The starting design was a 113-residue nanobody that sat across a helix and several strands of its target, a DUF3168 domain-containing protein from Zavarzinia.

Target: MIDPVIARLKATAMPPLRLIEGMAELASLAGKQPRAMPAAYVVPLDERAEPAATTLRVRQRVTVTFGVIVIARNVSDLGRGGASLADLAPVREAVRAALLGWGEGDGVTDSPITFAGGQVLDADAGLVAWQDSFTTALYYQQS

Starting nanobody: DVQLVESGGGLVQPGGSLRLSCAASESISGFSYDAWYRQGPGEQRELVAVIIGRSSTLYADSVKGRFTISRDNAKNMVYLLMSNLRPEDTAVYYCNRGIFNPWGQGTQVTVSS

This is the structural model for those sequences.
């Protein structure tokens, strides 16, 4: 479901996001900054299965947690002459607006996407990486 | 600042195994991003493996099925288990913990008969 979330964010959260990619692209940064900011990286974080029903057909609810990692400049690195200011709060709000309650109605998830928490993932003198976590469900079932 | 120390490299025959370790000087909080990269002679540093969150992993195609990244948060350690090593795996291996952390010195792995 990661690719549908990326597509959703590209459709509804650009702007303010300028780049939306996945786990492989985040890892390929190798300590460098994204080519455009604010950037978001959609990554899988966790899956936890509930016990399966055991009678005629196996059907199992799996709670899925994924992250949206926003990389942005902090205010102290503002350019002069109208360079874009990356503000973490409006970017995070746009992501939440795009994702909260979404997914089930479009057949992407088996429950609405909900917010699970947010935290600073990393920071240096000019950049911040903030991770927002979202939870949803998928049903895995015997064919 | 977090200091990263890679260890566990060495000389090994093709088909052999090594476990690399990455120690951090300070504890990790929350979900974490941990990765191994490598740099061969005259090459750019390339991704080997990454682990994000509890257990989400991604491997370079060249190492899939042979290498395993893992994490022990109680010990502030990240590991790379390398099996069935090949001469093309010869490189300096670097860990990085978090997204913006500086590179350490790395640990040399040499696969040679």
């Amino acid at each position: 479901m990661i690719d549908p979330v990326i597509a959703r964010l590209k459709a509804t959260a650009m702007p303010p996001l300028r780049l939306i990619e996945g786990m492989a692209e985040l890892a390929s940064l190798a300590g460098k900054q994204p080519r455009a900011m604010p950037a978001a990286y959609v990554v899988p974080l966790d899956e936890r299965a509930e016990p399966a029903a055991t009678t005629l057909r196996v059907r199992q609810r799996v709670t899925v947690t994924f992250g949206v990692i926003v990389i942005a400049r902090n205010v102290s690195d503002l350019g002069r002459g109208g360079a874009s200011l990356a503000d973490l709060a409006p970017v995070r709000e746009a992501v939440r607006a795009a994702l909260l309650g979404w997914g089930e109605g479009d057949g992407v998830t088996d429950s609405p996407i909900t917010f699970a928490g947010g935290q600073v993932l990393d920071a240096d003198a000019g950049l911040v990486a903030w991770q927002d976590s979202f939870t949803t469900a998928l049903y895995y079932q015997q064919s | 600042d977090v200091q990263l120390v890679e260890s566990g490299g060495g000389l090994v025959q093709p088909g052999g195994s090594l476990r690399l370790s990455c120690a951090a000087s300070e504890s990790i909080s929350g979900f974490s991003y941990d990765a191994w990269y490598r740099q061969g002679p005259g090459e750019q540093r390339e991704l080997v493996a990454v682990i994000i969150g509890r257990s989400s992993t991604l491997y370079a195609d060249s190492v899939k099925g042979r290498f395993t990244i893992s994490r022990d948060n109680a010990k502030n350690m990240v590991y790379l288990l390398m099996s069935n090593l090949r001469p093309e795996d010869t490189a300096v291996y670097y860990c990085n913990r978090g997204i913006f952390n500086p590179w350490g010195q790395g640990t040399q792995v040499t696969v040679s008969s």

All structures here were computed, and every outcome reflects a predicted interface rather than a measurement. Numbering runs sequentially along each chain, not by an antibody scheme.

The nanobody's Tyr33, Tyr37, Leu47, Val50, Leu58 and Trp103 covered the target's mostly helical stretch from Met23 to Ala30. In CDR2, Ile52, Arg54 and Ser56 lay along the target strand from Val43 to Arg48. In CDR3, Ile99 touched target Leu26 and Leu121, while Phe100 nestled between target Ile71 and the segment from Asp122 to Ala129. Each candidate was built on and compared with the best design so far, which I'll call the parent.

With Ser56Ala + Leu58Ile, the binder was predicted to hold the target less firmly. Ala56 still touched target Pro44 but lacked the hydroxyl that had hydrogen bonded to its backbone. Ile58 kept leucine's contacts with target Met23 and Ala24, so the missing bond was the most visible possible cause.

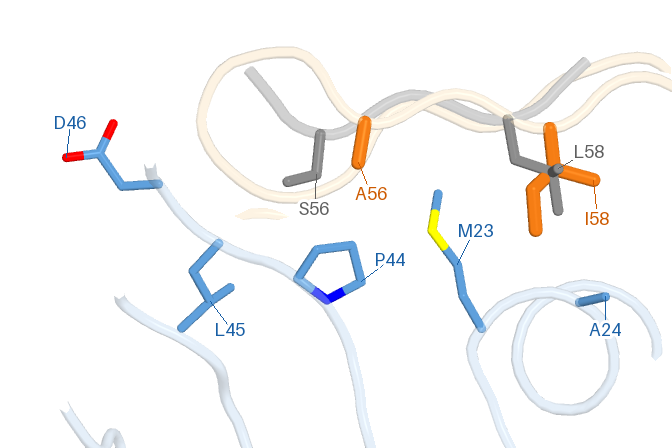
Ser56Ala + Leu58Ile, with old side chains in gray, new ones in orange, and target Met23, Ala24 and Pro44 to Asp46 in blue. These views use one predicted model apiece and draw its polar contacts as dashes; the text goes by what most predictions agree on, which may be fewer bonds.

Ile52Leu + Leu58Met was a predicted regression from the parent. Leu52 kept target Val43 but traded Met23 for Leu45, and Met58 lost target Ala24. Both substitutions preserved hydrophobic character, which suggested that side-chain shape mattered at one or both sites.

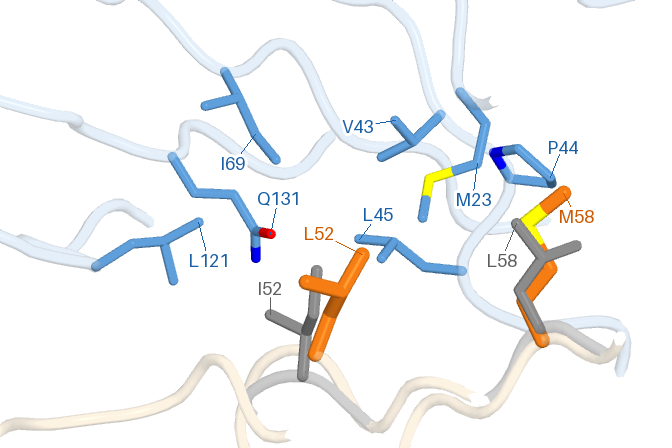
Ile52Leu + Leu58Met near target Met23, Val43 and Leu45, with the old binder laid onto the new pose.

When Tyr33Trp + Phe100Trp was modelled, the binder performed about like the parent. Trp33 added target Ala27 to its Leu26 contact. Trp100 kept all of phenylalanine's partners, reached target Gly31 and hydrogen bonded to the backbone of target Lys32, something an indole NH allows and a phenyl ring does not. Binder Ile99, meanwhile, lost target Leu121. The extra contacts brought no clear gain, and the starting design remained the parent.

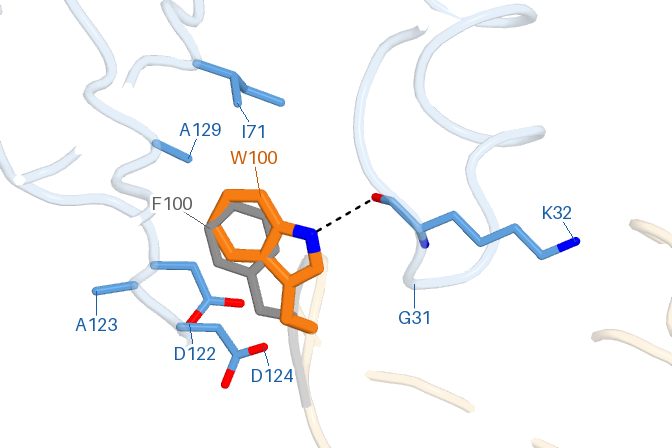
Phe100Trp among target Gly31, Lys32, Ile71 and Asp122 to Asp124.

With Ser56Phe + Phe100Trp, the modelled binder held the target more firmly. Phe56 gave up serine's hydrogen bond but extended its packing from target Pro44 through Leu45, Asp46 and Glu47, as a broad ring can along a strand. Trp100 again reached target Gly31 and Lys32. Binder Val50 gained target Met23, and Ile99 again lost target Leu121. The previous candidate made Phe56 a plausible contributor, but neither substitution was tested alone. Both were carried forward.

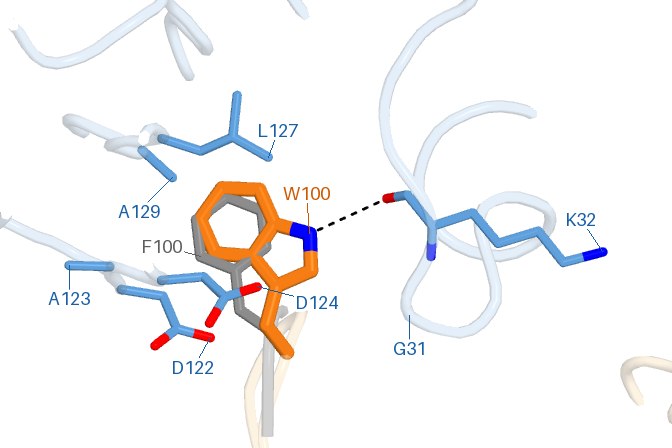
Phe100Trp beside target Gly31, Lys32, Asp122, Leu127 and Ala129.

Gly30Asn + Ser32Ile, in CDR1, was a computed improvement on the parent. Neither original residue had a consistent partner. Asn30 only grazed target Val120 and Leu121, whereas Ile32 packed against target Leu45, Ile69 and Leu121, possibly covering hydrophobic surface that serine had left open. Binder Ile99 gained a backbone hydrogen bond with target Gly31, while binder Phe31 and Tyr33 lost target Leu121 and Ala27, respectively. This candidate became the parent.

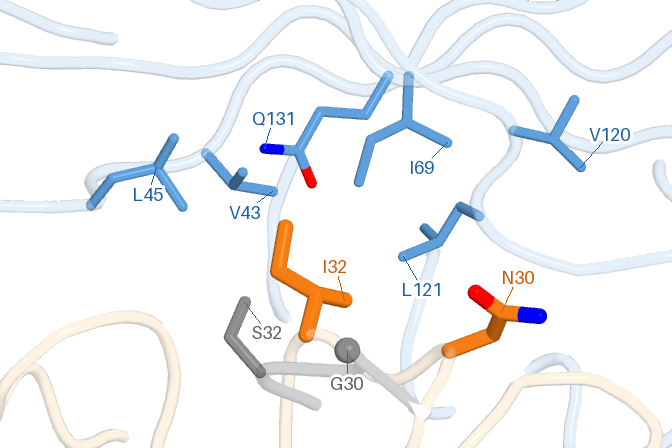
Gly30Asn + Ser32Ile near target Leu45, Ile69, Val120 and Leu121.

The candidate with Ile32Ser + Arg54Gly underperformed the parent in the prediction. Returning to serine erased the hydrophobic contacts at position 32. Gly54 kept the backbone hydrogen bond with target Leu45 but lost arginine's packing and its salt bridge to target Asp46. Removing a positive charge near target Arg48 apparently did not compensate. Binder Leu58 also lost target Met23, and Ile99 lost target Leu26.

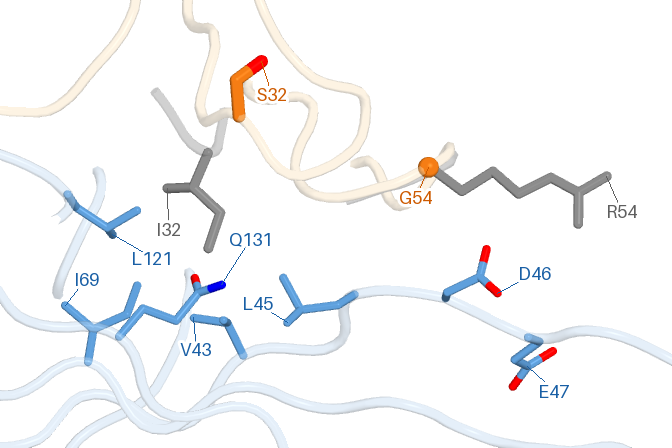
Ile32Ser + Arg54Gly near target Leu45, Asp46, Ile69 and Leu121.

With Phe56Tyr + Leu58Arg, the binder was expected to hold the target far less firmly. Tyr56 left the target's Pro44 to Glu47 stretch and touched only Met23, while Arg58 exchanged target Met23 and Ala24 for Ala27. Other helix contacts rearranged too, and binder Tyr37 lost its hydrogen bond to target Ala27. The added hydroxyl, the long charged side chain or both could have upset the fit.

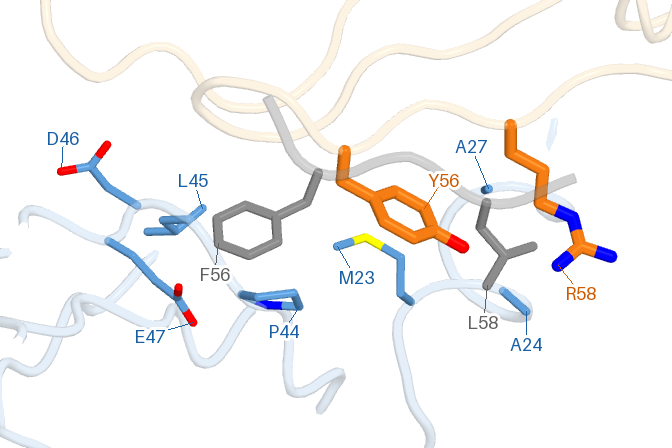
Phe56Tyr + Leu58Arg with target Met23, Ala24, Ala27 and Pro44 to Glu47.

Tyr33Met + Leu58Glu was a predicted improvement on the parent. Flexible Met33 touched both Leu26 and Ala27 on the target helix, where tyrosine had touched only Leu26. Glu58 kept target Met23 and released Ala24, which binder Leu47 picked up. Binder Ile32 lost target Ile69 and Leu121, and the glutamate formed no salt bridge, so the contacts explained the gain only in part. Both substitutions joined the parent.

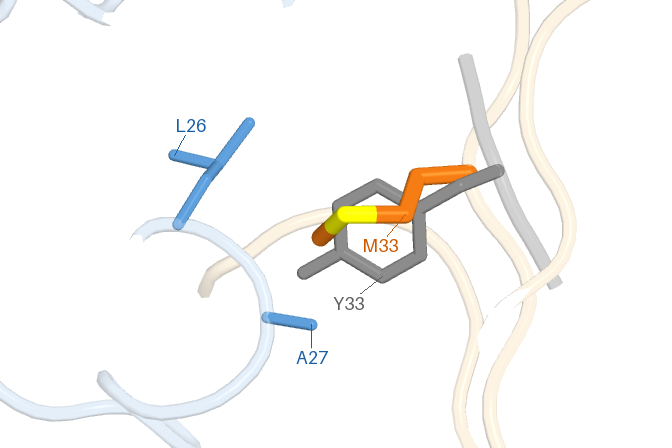
Tyr33Met beside target Leu26 and Ala27.

When Phe56Ser + Glu58Lys was modelled, the binder underperformed the parent. Ser56 retained target Pro44 but could not reach Leu45 through Glu47. Lys58 touched target Met23 just as glutamate had. Lost strand coverage was a reasonable explanation, although the charge reversal might also have mattered.

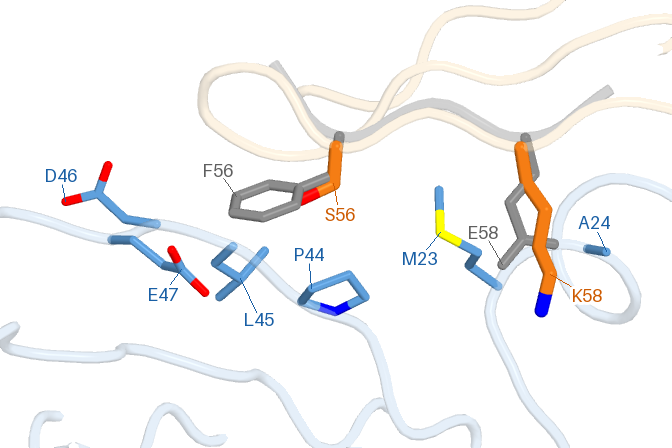
Phe56Ser + Glu58Lys with target Met23, Ala24 and Pro44 to Glu47.

With Phe31Gln + Trp100Asn, the predicted hold on the target was much weaker. Gln31 lost phenylalanine's contact with target Leu45. Asn100 merely brushed target Gly31 and Asp124, giving up tryptophan's broad packing and its hydrogen bonds to target Lys32 and Asp122. The smaller, polar amides probably could not fill the space that the rings had occupied.

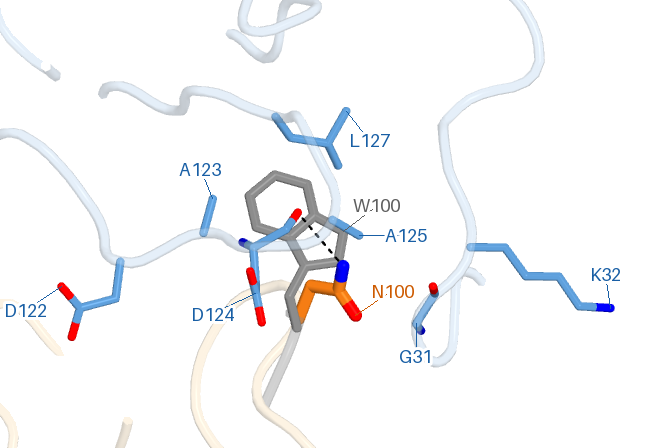
Trp100Asn near target Gly31, Lys32 and Asp122 to Ala125.

Phe56Leu + Trp100Phe was a large computed regression from the parent. Leu56 covered target Pro44 to Asp46 but missed Glu47. Phe100 stayed in its pocket without the contact to target Gly31 or the hydrogen bond to Lys32. Binder Tyr37, Leu47 and Val50 also shifted or lost contacts around the helix. Even modest trimming of these two side chains together appeared costly.

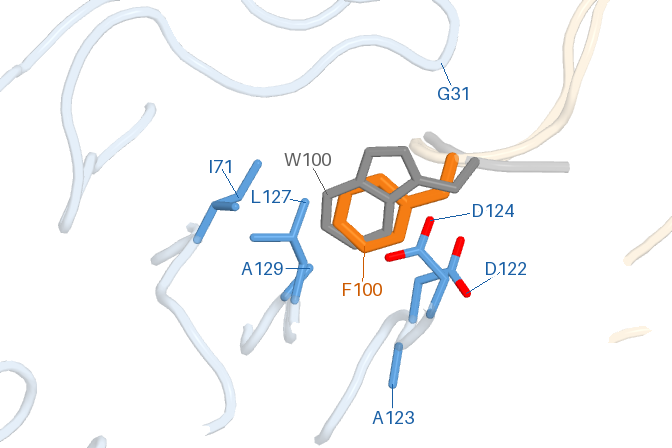
Trp100Phe among target Gly31, Ile71, Asp122, Leu127 and Ala129.

The candidate with Arg54Pro + Ile99Gly fell far short of the parent in the prediction. Proline has no backbone NH or charge, and position 54 lost both its hydrogen bond with target Leu45 and its salt bridge to Asp46. Gly99 only skimmed target Ala30 and Gly31, losing the packing against Leu26 and the hydrogen bonds to Gly31 and Asp122. The whole binder shifted, plausibly because two loops had lost their anchoring at once.

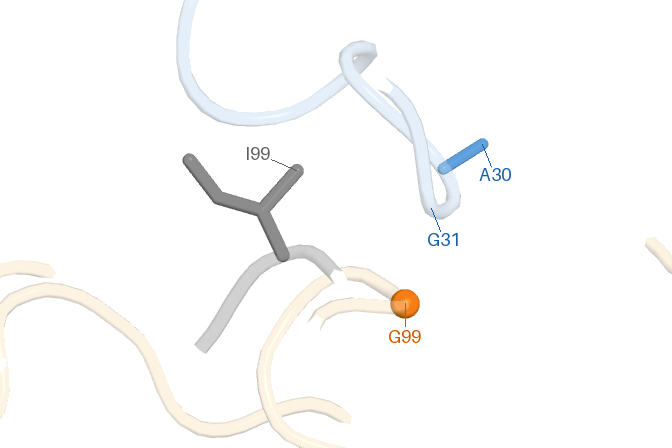
Ile99Gly near target Ala30 and Gly31, with the old binder laid onto the new pose.

With Gly53Leu + Phe56Tyr, the modelled binder held the target far less firmly. Leu53 packed against target Leu45, which glycine had only grazed, but Tyr56 again left the strand for target Met23. Binder Arg54 lost its hydrogen bond with target Leu45 and its salt bridge to Asp46. Seeing tyrosine move the same way in two candidates suggested that its hydroxyl fitted poorly, though bulk at position 53 could also have disturbed the loop.

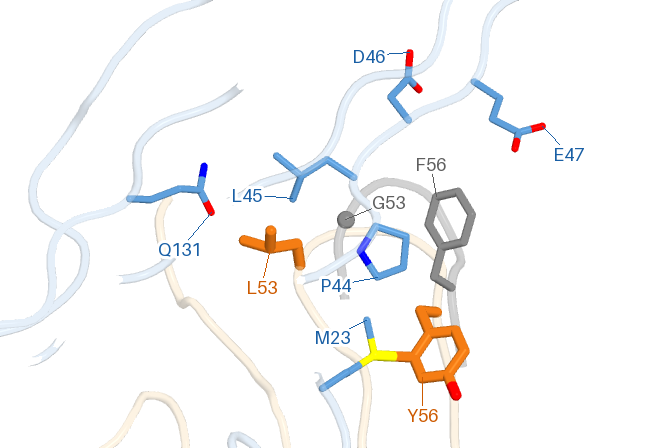
Gly53Leu + Phe56Tyr with target Met23 and Pro44 to Glu47.

Ile52Leu + Asn101Asp was a large predicted step back from the parent. Leu52 kept target Met23 and Val43 but lost Pro44, and binder Leu47 lost target Ala24. Where neutral Asn101 had lightly touched target Asp122, aspartate put one negative charge beside another. Repulsion and looser packing were both plausible causes.

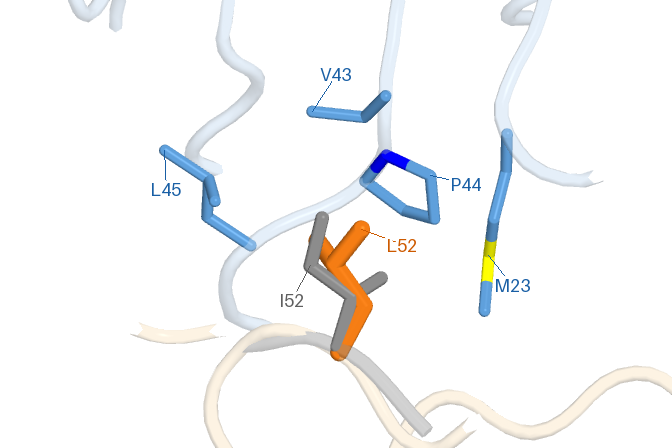
Ile52Leu beside target Met23, Val43, Pro44 and Leu45.

When Phe56Ile + Trp100Glu was modelled, the binder greatly underperformed the parent. It could not be placed reliably on the target, so no new contacts could be read. The pair removed the rings that had covered the strand and filled the pocket, and glutamate would presumably be ill suited to a hydrophobic site bordered by target Asp122 and Asp124.

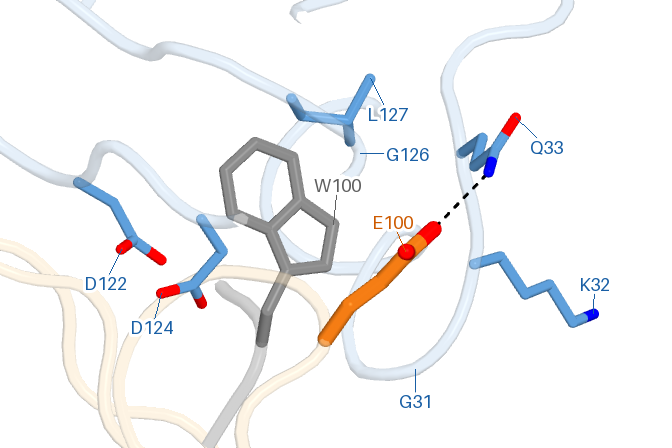
Trp100Glu drawn with target Gly31, Lys32, Asp122, Asp124 and Leu127.

With Ile52Leu + Phe56Trp, the binder was predicted to hold the target much less firmly. Leu52 again lost target Pro44, and binder Leu47 lost target Ala24. Trp56 kept most of the strand contacts, dropping target Asp46 and adding Met23. These modest changes did not readily explain so large a decline.

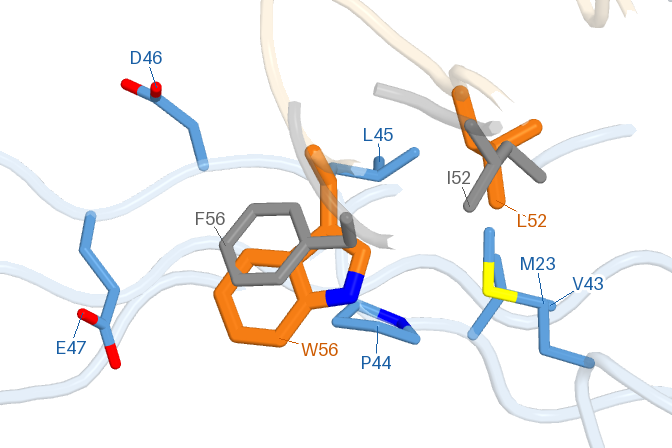
Ile52Leu + Phe56Trp with target Met23 and Val43 to Glu47.

Phe56Ala + Trp100Phe was a steep computed regression from the parent. Ala56 touched only target Met23 and Pro44, losing its hold on Leu45 through Glu47. Phe100 lost target Gly31 and Ile71, along with the hydrogen bond to Lys32. Reduced coverage at both aromatic sites again seemed the likely cause.

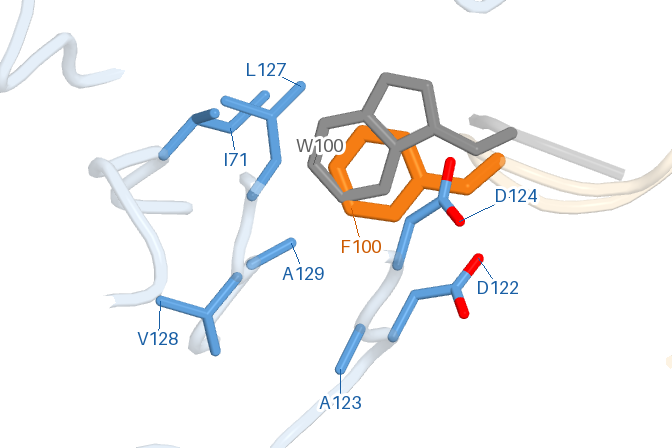
Trp100Phe near target Ile71, Asp122 to Asp124 and Leu127 to Ala129.

The candidate with Phe56Leu + Ile99Leu performed far below the parent in the prediction. Leu56 again missed target Glu47. Leu99 kept target Leu26 and the backbone bond with Gly31 but lost the hydrogen bond to Asp122, perhaps because different branching nudged the loop. Binder Leu47, Val50 and Trp100 also lost target Ala24, Ala27 and Ala123, respectively.

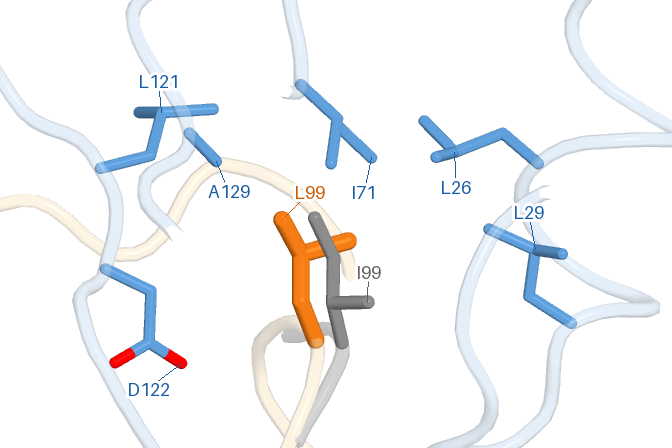
Ile99Leu near target Leu26, Leu29, Ile71, Leu121 and Asp122.

The best design overall carried Gly30Asn + Ser32Ile + Tyr33Met + Ser56Phe + Leu58Glu + Phe100Trp. It was predicted to be far better than the starting nanobody, with a confidently modelled interface.

Final nanobody: DVQLVESGGGLVQPGGSLRLSCAASESISNFIMDAWYRQGPGEQRELVAVIIGRSFTEYADSVKGRFTISRDNAKNMVYLLMSNLRPEDTAVYYCNRGIWNPWGQGTQVTVSS

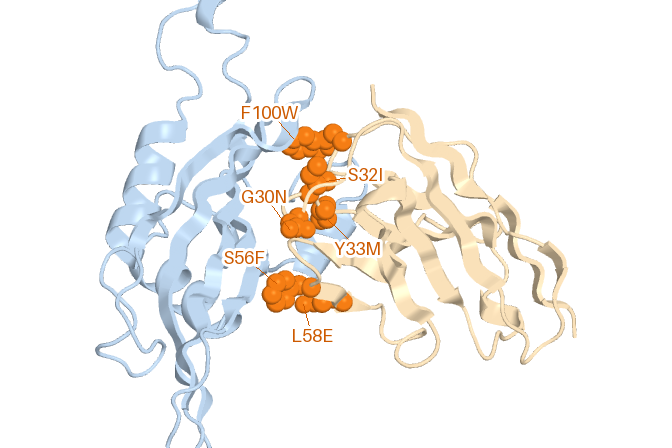
The whole final complex, with the target in pale blue, the binder in pale orange and side chains that differ from the start as orange spheres.

Taken together, the predictions favored a binder with two aromatic anchors, though substitutions always came in pairs and individual roles remained inferences. One was phenylalanine at 56, lying along target Pro44 to Glu47. The other was tryptophan at 100, filling the pocket by target Ile71 and Leu127 and bonding to the Lys32 backbone. Along the target strand, the favored supporting residues were binder Phe31, branched Ile52 and Arg54, with its backbone bond to target Leu45 and salt bridge to Asp46. Binder Ile99 tied CDR3 to target Gly31 and Asp122. Over the helix, the predictions favored mostly hydrophobic cover from binder Met33, Tyr37, Leu47, Val50 and Trp103, with glutamate accepted at 58. Asn30 and Ile32 helped as a pair but were not among the final steady contacts.

The predictions disfavored candidates that replaced Phe56, even with tyrosine or tryptophan, shrank Trp100, swapped isoleucine for leucine at 52 or 99, or put glycine or proline at 54. They also went against those with an acidic side chain at binder position 100 or 101, which faced the target's Asp122 to Asp124 segment.